The target is the phage gp6-like head-tail connector protein from Neisseriaceae.

Target sequence: MKFITVEELKLWARIDEDGEPDSFFEALIEAASAVVLDHIGKPEHIGWDLKKPATMPKQVKQAVCLAAAALYADRENGNPLTPAVRAILMPLRSLPYA

Starting minibinder sequence: SRADELAALANALDDPGDREKLNFLIDNIHTYTVEQFDAIVDERAIYMGPKAKEIAEQIRQLKASL

The binding outcomes below are computed from the interfaces of predicted structures, and nothing is measured.

What happens when the starting binder, the first baseline, changes from E to M at position 43?

Prediction: Predicted affinity decreases sharply. In binder helix 3, E43 hydrogen-bonds to target T82 and the backbone of A84, and rests against L66 and A84. Methionine touches T82 and A84 but makes neither hydrogen bond, which suggests that nonpolar contact cannot replace them.

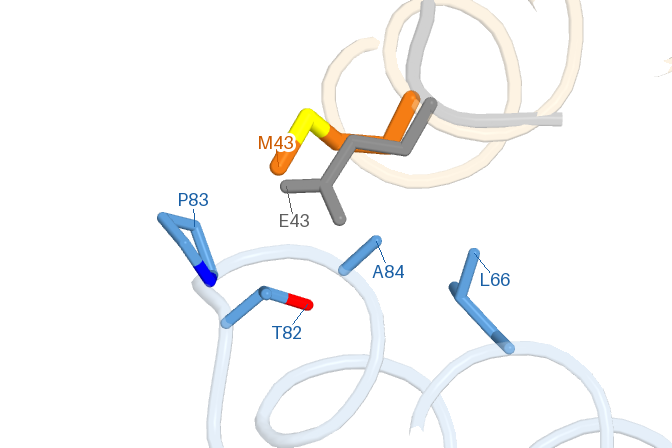
E to M at position 43, with the old side chain in gray, the new one in orange, and target L66, T82, P83 and A84 in blue. These views use one predicted model apiece and draw its polar contacts as dashes; the description keeps to bonds found in a majority of the models.

How does the binder respond to G to M at position 17, in helix 2?

Prediction: The substitution is predicted to be beneficial. Glycine hardly reaches target L11, whereas methionine lies against both L11 and W12. The neighboring binder residue P16 loses its contact with L11, but covering more of this hydrophobic patch probably outweighs that. M17 is carried forward in the new baseline.

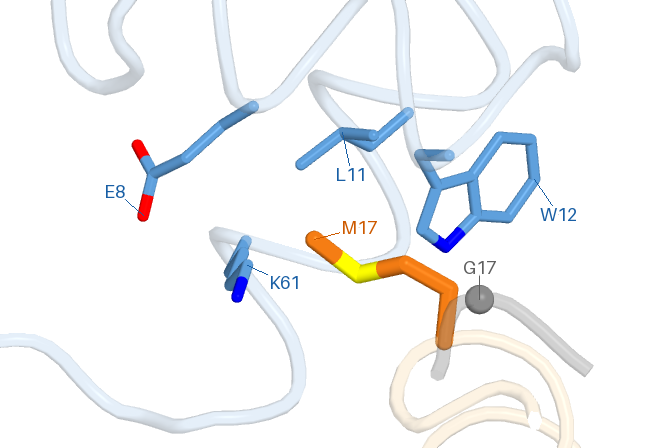
G to M at position 17, beside target E8, L11, W12 and K61.

What is the effect of Q to L at position 36, in helix 3?

Prediction: This design is expected to be a weaker binder than the baseline. Leucine keeps glutamine's contact with target A87 and adds M90, while binder I40 loses contact with target A84. The branched side chain may disturb the fit nearby, and Q36 stays.

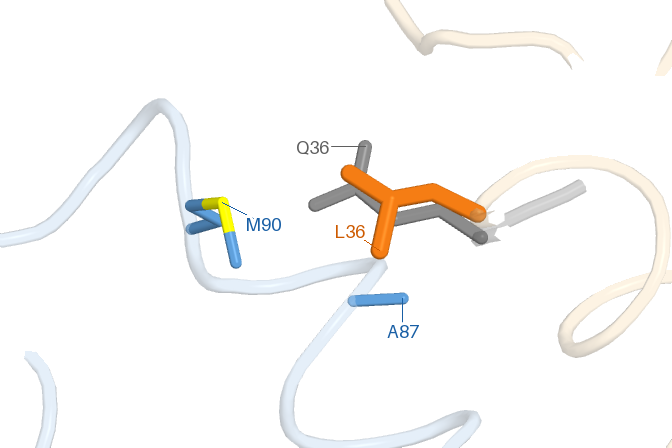
Q to L at position 36, with target A87 and M90.

How does E to N at position 20, in helix 2, compare with the baseline?

Prediction: Predicted affinity is lower. Binder E20 lies against target K61, forms a salt bridge with it and hydrogen-bonds to Q62. The shorter, uncharged asparagine keeps only the bond to Q62, so the lost pairing with lysine is the likely cost.

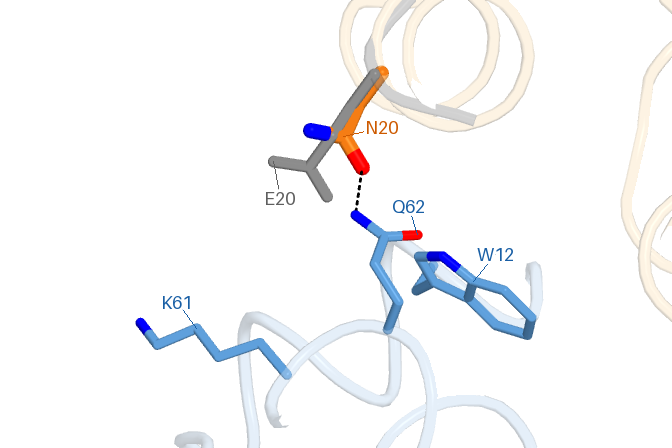
E to N at position 20, near target W12, K61 and Q62.

What follows from E to Q at position 43?

Prediction: The substitution is predicted to be strongly deleterious. Glutamine still touches target L66 and A84 and still hydrogen-bonds to T82, but the bond to the A84 backbone is gone. Methionine also loses that bond, which suggests that this site depends on the carboxylate, with its charge and two acceptor oxygens.

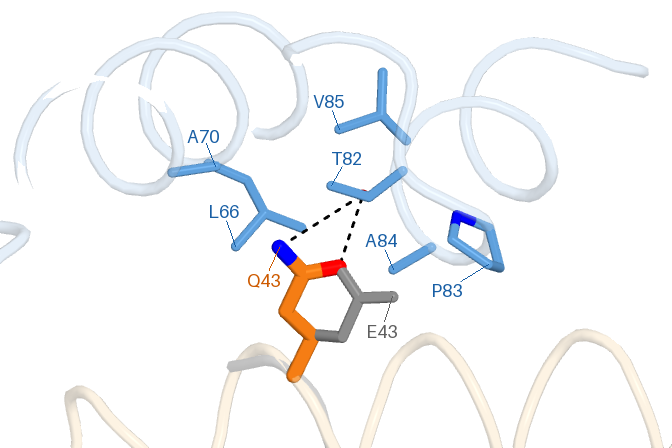
E to Q at position 43, among target residues including L66, T82 and A84.

What does D to Y at position 18, in helix 2, do to the interface?

Prediction: It is predicted to diminish binding greatly. Binder D18 forms a salt bridge with target R14, which tyrosine only grazes. The backbone hydrogen bond from binder Y47 to R14 also disappears. A bulky, neutral ring seems a poor replacement for a compact acid here.

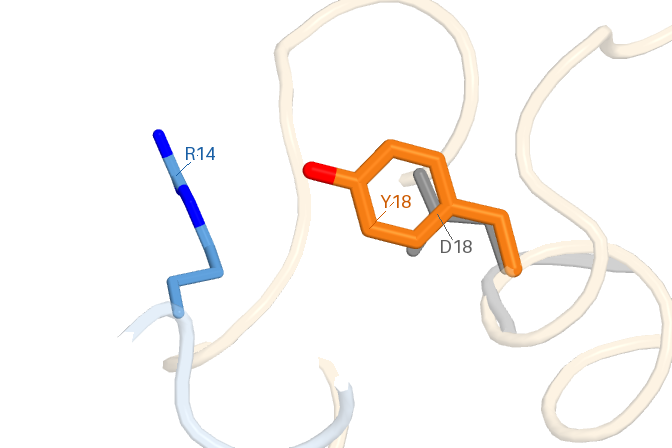
D to Y at position 18, next to target R14.

How does a design with M to W at position 17 fare?

Prediction: Predicted affinity is much lower. Tryptophan keeps methionine's contacts with target L11 and W12 and extends to E8 and K61. However, binder E20 no longer lies against K61, and binder R44 loses W12. The large ring may crowd its neighbors, so touching more of the target need not help.

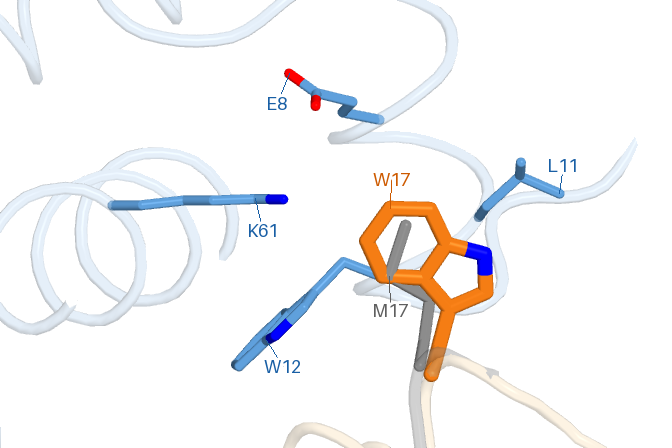
M to W at position 17, with target E8, L11, W12 and K61.

What comes of T to L at position 31, in a binder loop?

Prediction: The substitution is predicted to be neutral. Leucine settles against target P91, which threonine only brushes, and binder N28 gains a hydrogen bond to target Q59. These additions bring no clear advantage, and the baseline keeps T31.

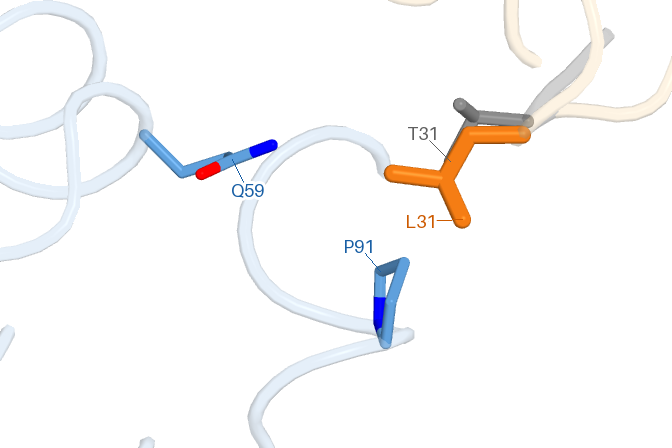
T to L at position 31, near target Q59 and P91.

What happens with D to I at position 18?

Prediction: This design is expected to be a far weaker binder. Its placement on the target cannot be modelled reliably, so its contacts are unknown. Isoleucine has no charge with which to replace aspartate's salt bridge to target R14, a plausible cause that also fits the tyrosine result.

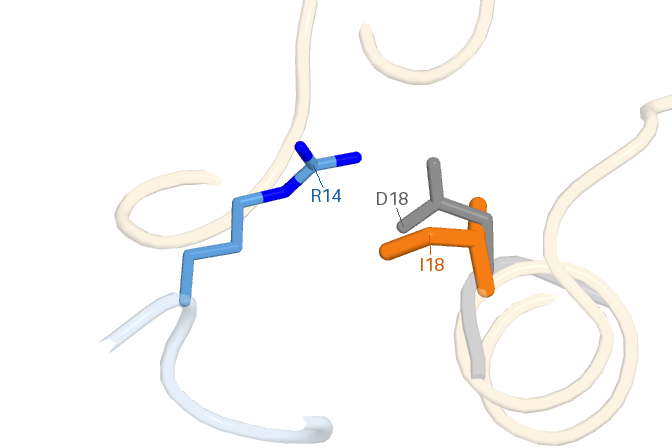
D to I at position 18, overlaid on the baseline's pose beside target R14.

How does Y to F at position 47, in helix 3, affect the design?

Prediction: Predicted affinity increases. Both rings sit against target W12, A13, L66 and A69, and both residues make a backbone hydrogen bond to R14. These unchanged contacts do not explain the gain, though removing the hydroxyl may suit the nonpolar surroundings. F47 joins M17 in the baseline.

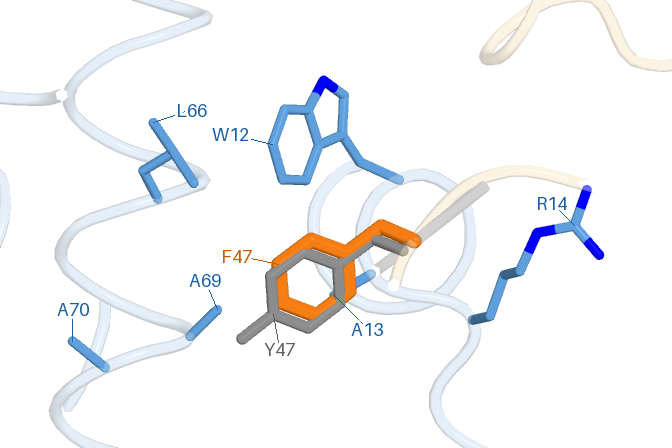
Y to F at position 47, among target W12, A13, R14, L66, A69 and A70.

What results from G to D at position 49, in a binder loop?

Prediction: Predicted affinity is about the same. Glycine scarcely meets target R14, while aspartate forms a salt bridge with it. Meanwhile, binder F47 loses its backbone hydrogen bond to R14 and its contact with target L66. The gain and losses may cancel, and G49 stays.

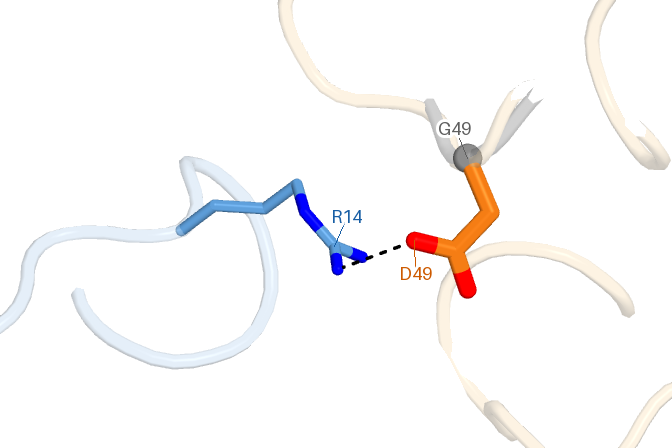
G to D at position 49, beside target R14.

How does the binder respond to F to K at position 24, in helix 2?

Prediction: The substitution is predicted to be highly deleterious. Phenylalanine spans target Q59, Q62 and I88, but lysine touches only Q62. Binder E20 also loses its salt bridge to target K61. The missing ring surface probably matters, and a positive charge may be unwelcome near target K58 and K61.

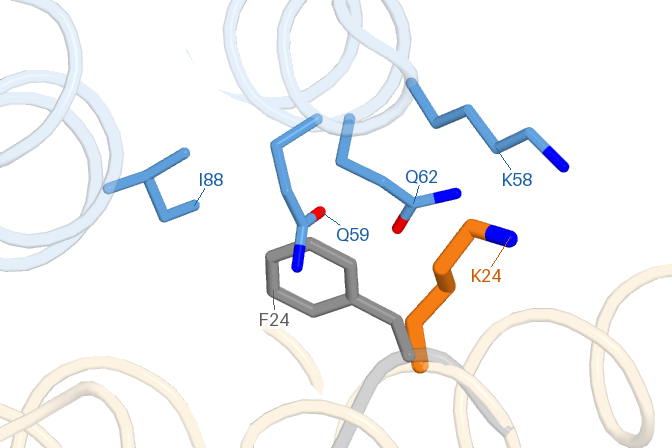
F to K at position 24, with target K58, Q59, Q62 and I88.

What is the effect of I to N at position 40, in helix 3?

Prediction: Predicted affinity hardly changes. Asparagine retains isoleucine's contacts with target A84 and I88 but gives up A87, and other contacts shift in both directions. The position appears to tolerate a polar side chain of similar size. The baseline keeps I40.

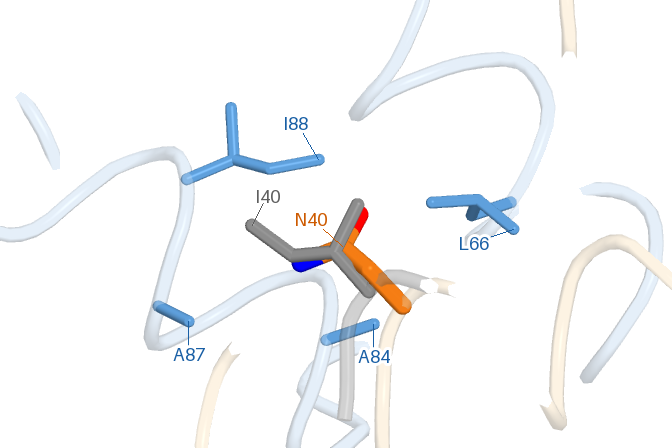
I to N at position 40, near target L66, A84, A87 and I88.

How does F to W at position 47 compare with the baseline?

Prediction: It is predicted to diminish binding. Tryptophan keeps target W12, A13 and A69 and reaches A73, but loses L66 and the backbone hydrogen bond to R14. The larger ring seems to sit differently in a site better sized for phenylalanine.

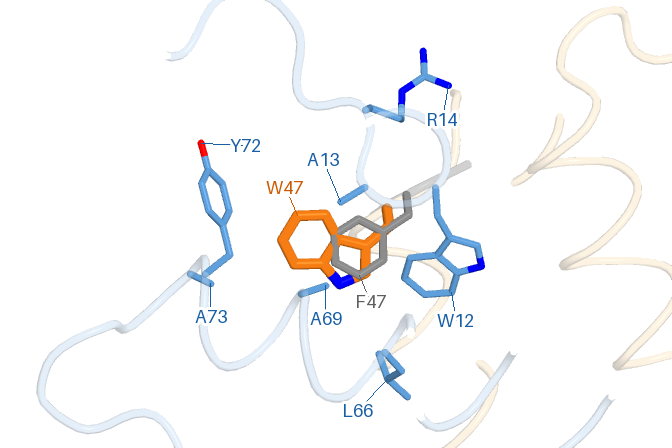
F to W at position 47, among target residues including W12, R14, L66, A69 and A73.

What does D to Y at position 18 do now that the baseline carries F47?

Prediction: Predicted affinity again decreases steeply. The salt bridge to target R14 gives way to a glancing contact, and binder F47 loses both target L66 and its backbone hydrogen bond to R14. The preference for aspartate appears to hold with either ring at position 47.

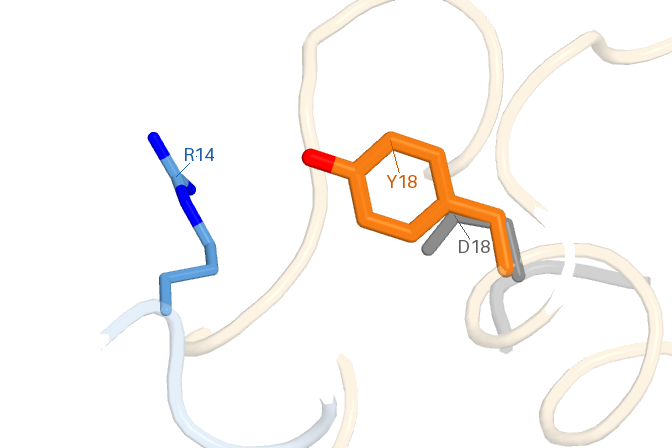
D to Y at position 18 in the binder carrying F47, with target R14.

What follows from R to F at position 44, in helix 3?

Prediction: The substitution is predicted to boost binding. Arginine lies against target W12 and L66 and hydrogen-bonds to Q62. Phenylalanine gives up that bond but nestles among W12, Q62, L66 and I88. A ring probably fills this largely hydrophobic site better than a flexible, charged chain. The baseline now carries M17, F44 and F47.

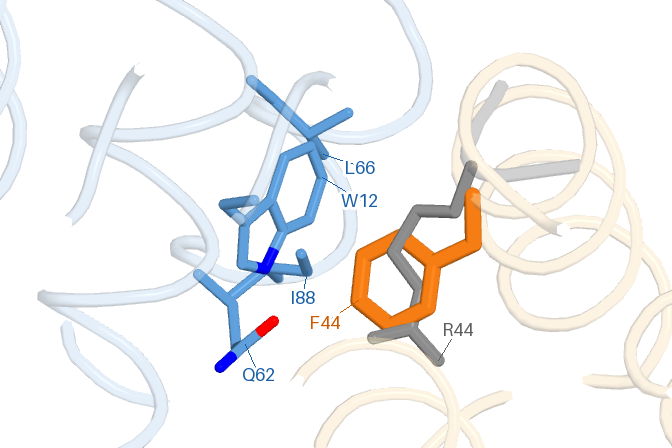
R to F at position 44, among target W12, Q62, L66 and I88.

How does a design with Q to M at position 36 fare?

Prediction: It is expected to bind about as well as the baseline. Methionine keeps target A87 and adds M90, and binder Y32 regains a hydrogen bond to the backbone of target I88. Leucine also reaches M90 without benefit, so that contact seems to offer little. Q36 is retained.

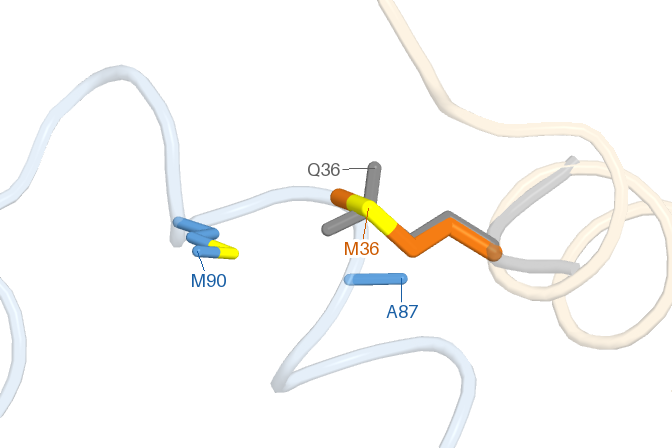
Q to M at position 36, beside target A87 and M90.

What happens with F to H at position 44?

Prediction: The substitution is predicted to be neutral. Histidine keeps the contacts with target W12 and L66, loses I88 and forms a hydrogen bond to Q62. Arginine makes that bond too, so the flat ring shared by histidine and phenylalanine may be what suits this site. F44 stays.

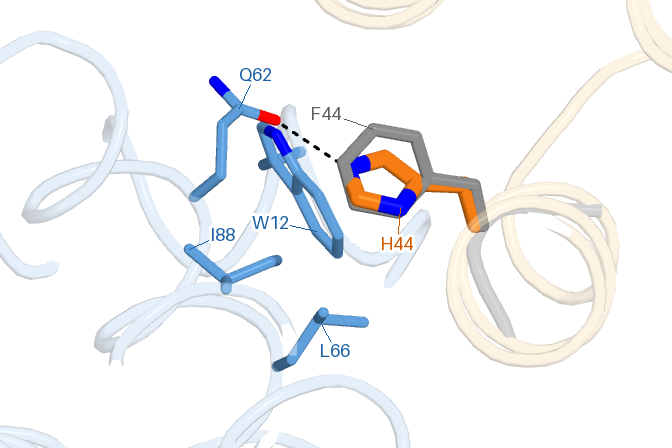
F to H at position 44, with target W12, Q62, L66 and I88.

The best design overall combines G to M at position 17, R to F at position 44 and Y to F at position 47. Its predicted affinity is far higher than that of the starting binder, and its interface is modelled with confidence.

Final sequence: SRADELAALANALDDPMDREKLNFLIDNIHTYTVEQFDAIVDEFAIFMGPKAKEIAEQIRQLKASL

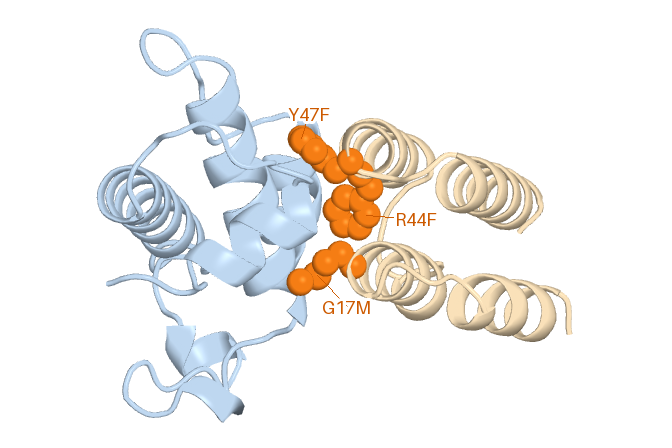
The whole final complex, with the target in pale blue, the binder in pale orange, and binder side chains M17, F44 and F47 as orange spheres.

Against this target, the predictions favor well-fitted, mostly nonpolar side chains around target W12. That means methionine at binder position 17 to cover target L11 and W12, phenylalanine at 47 against target W12, A13 and A69, and phenylalanine or histidine at 44 against target W12 and L66. They also favor keeping binder F24 across target Q59, Q62 and I88.

Acidic binder residues appear to anchor this packing: D18 pairs with target R14, E20 pairs with target K61, and E43 hydrogen-bonds to target T82 and the A84 backbone. Binder positions 31, 40 and 49 tolerate the substitutions tried without a clear gain, as position 36 does with methionine.

The predictions argue against replacing those acids with uncharged residues, even closely related amides. They also disfavor tryptophan at 17 or 47, lysine at 24 and leucine at 36, and they give little reward to new contacts that come at the expense of neighboring ones unless the new side chain suits its site.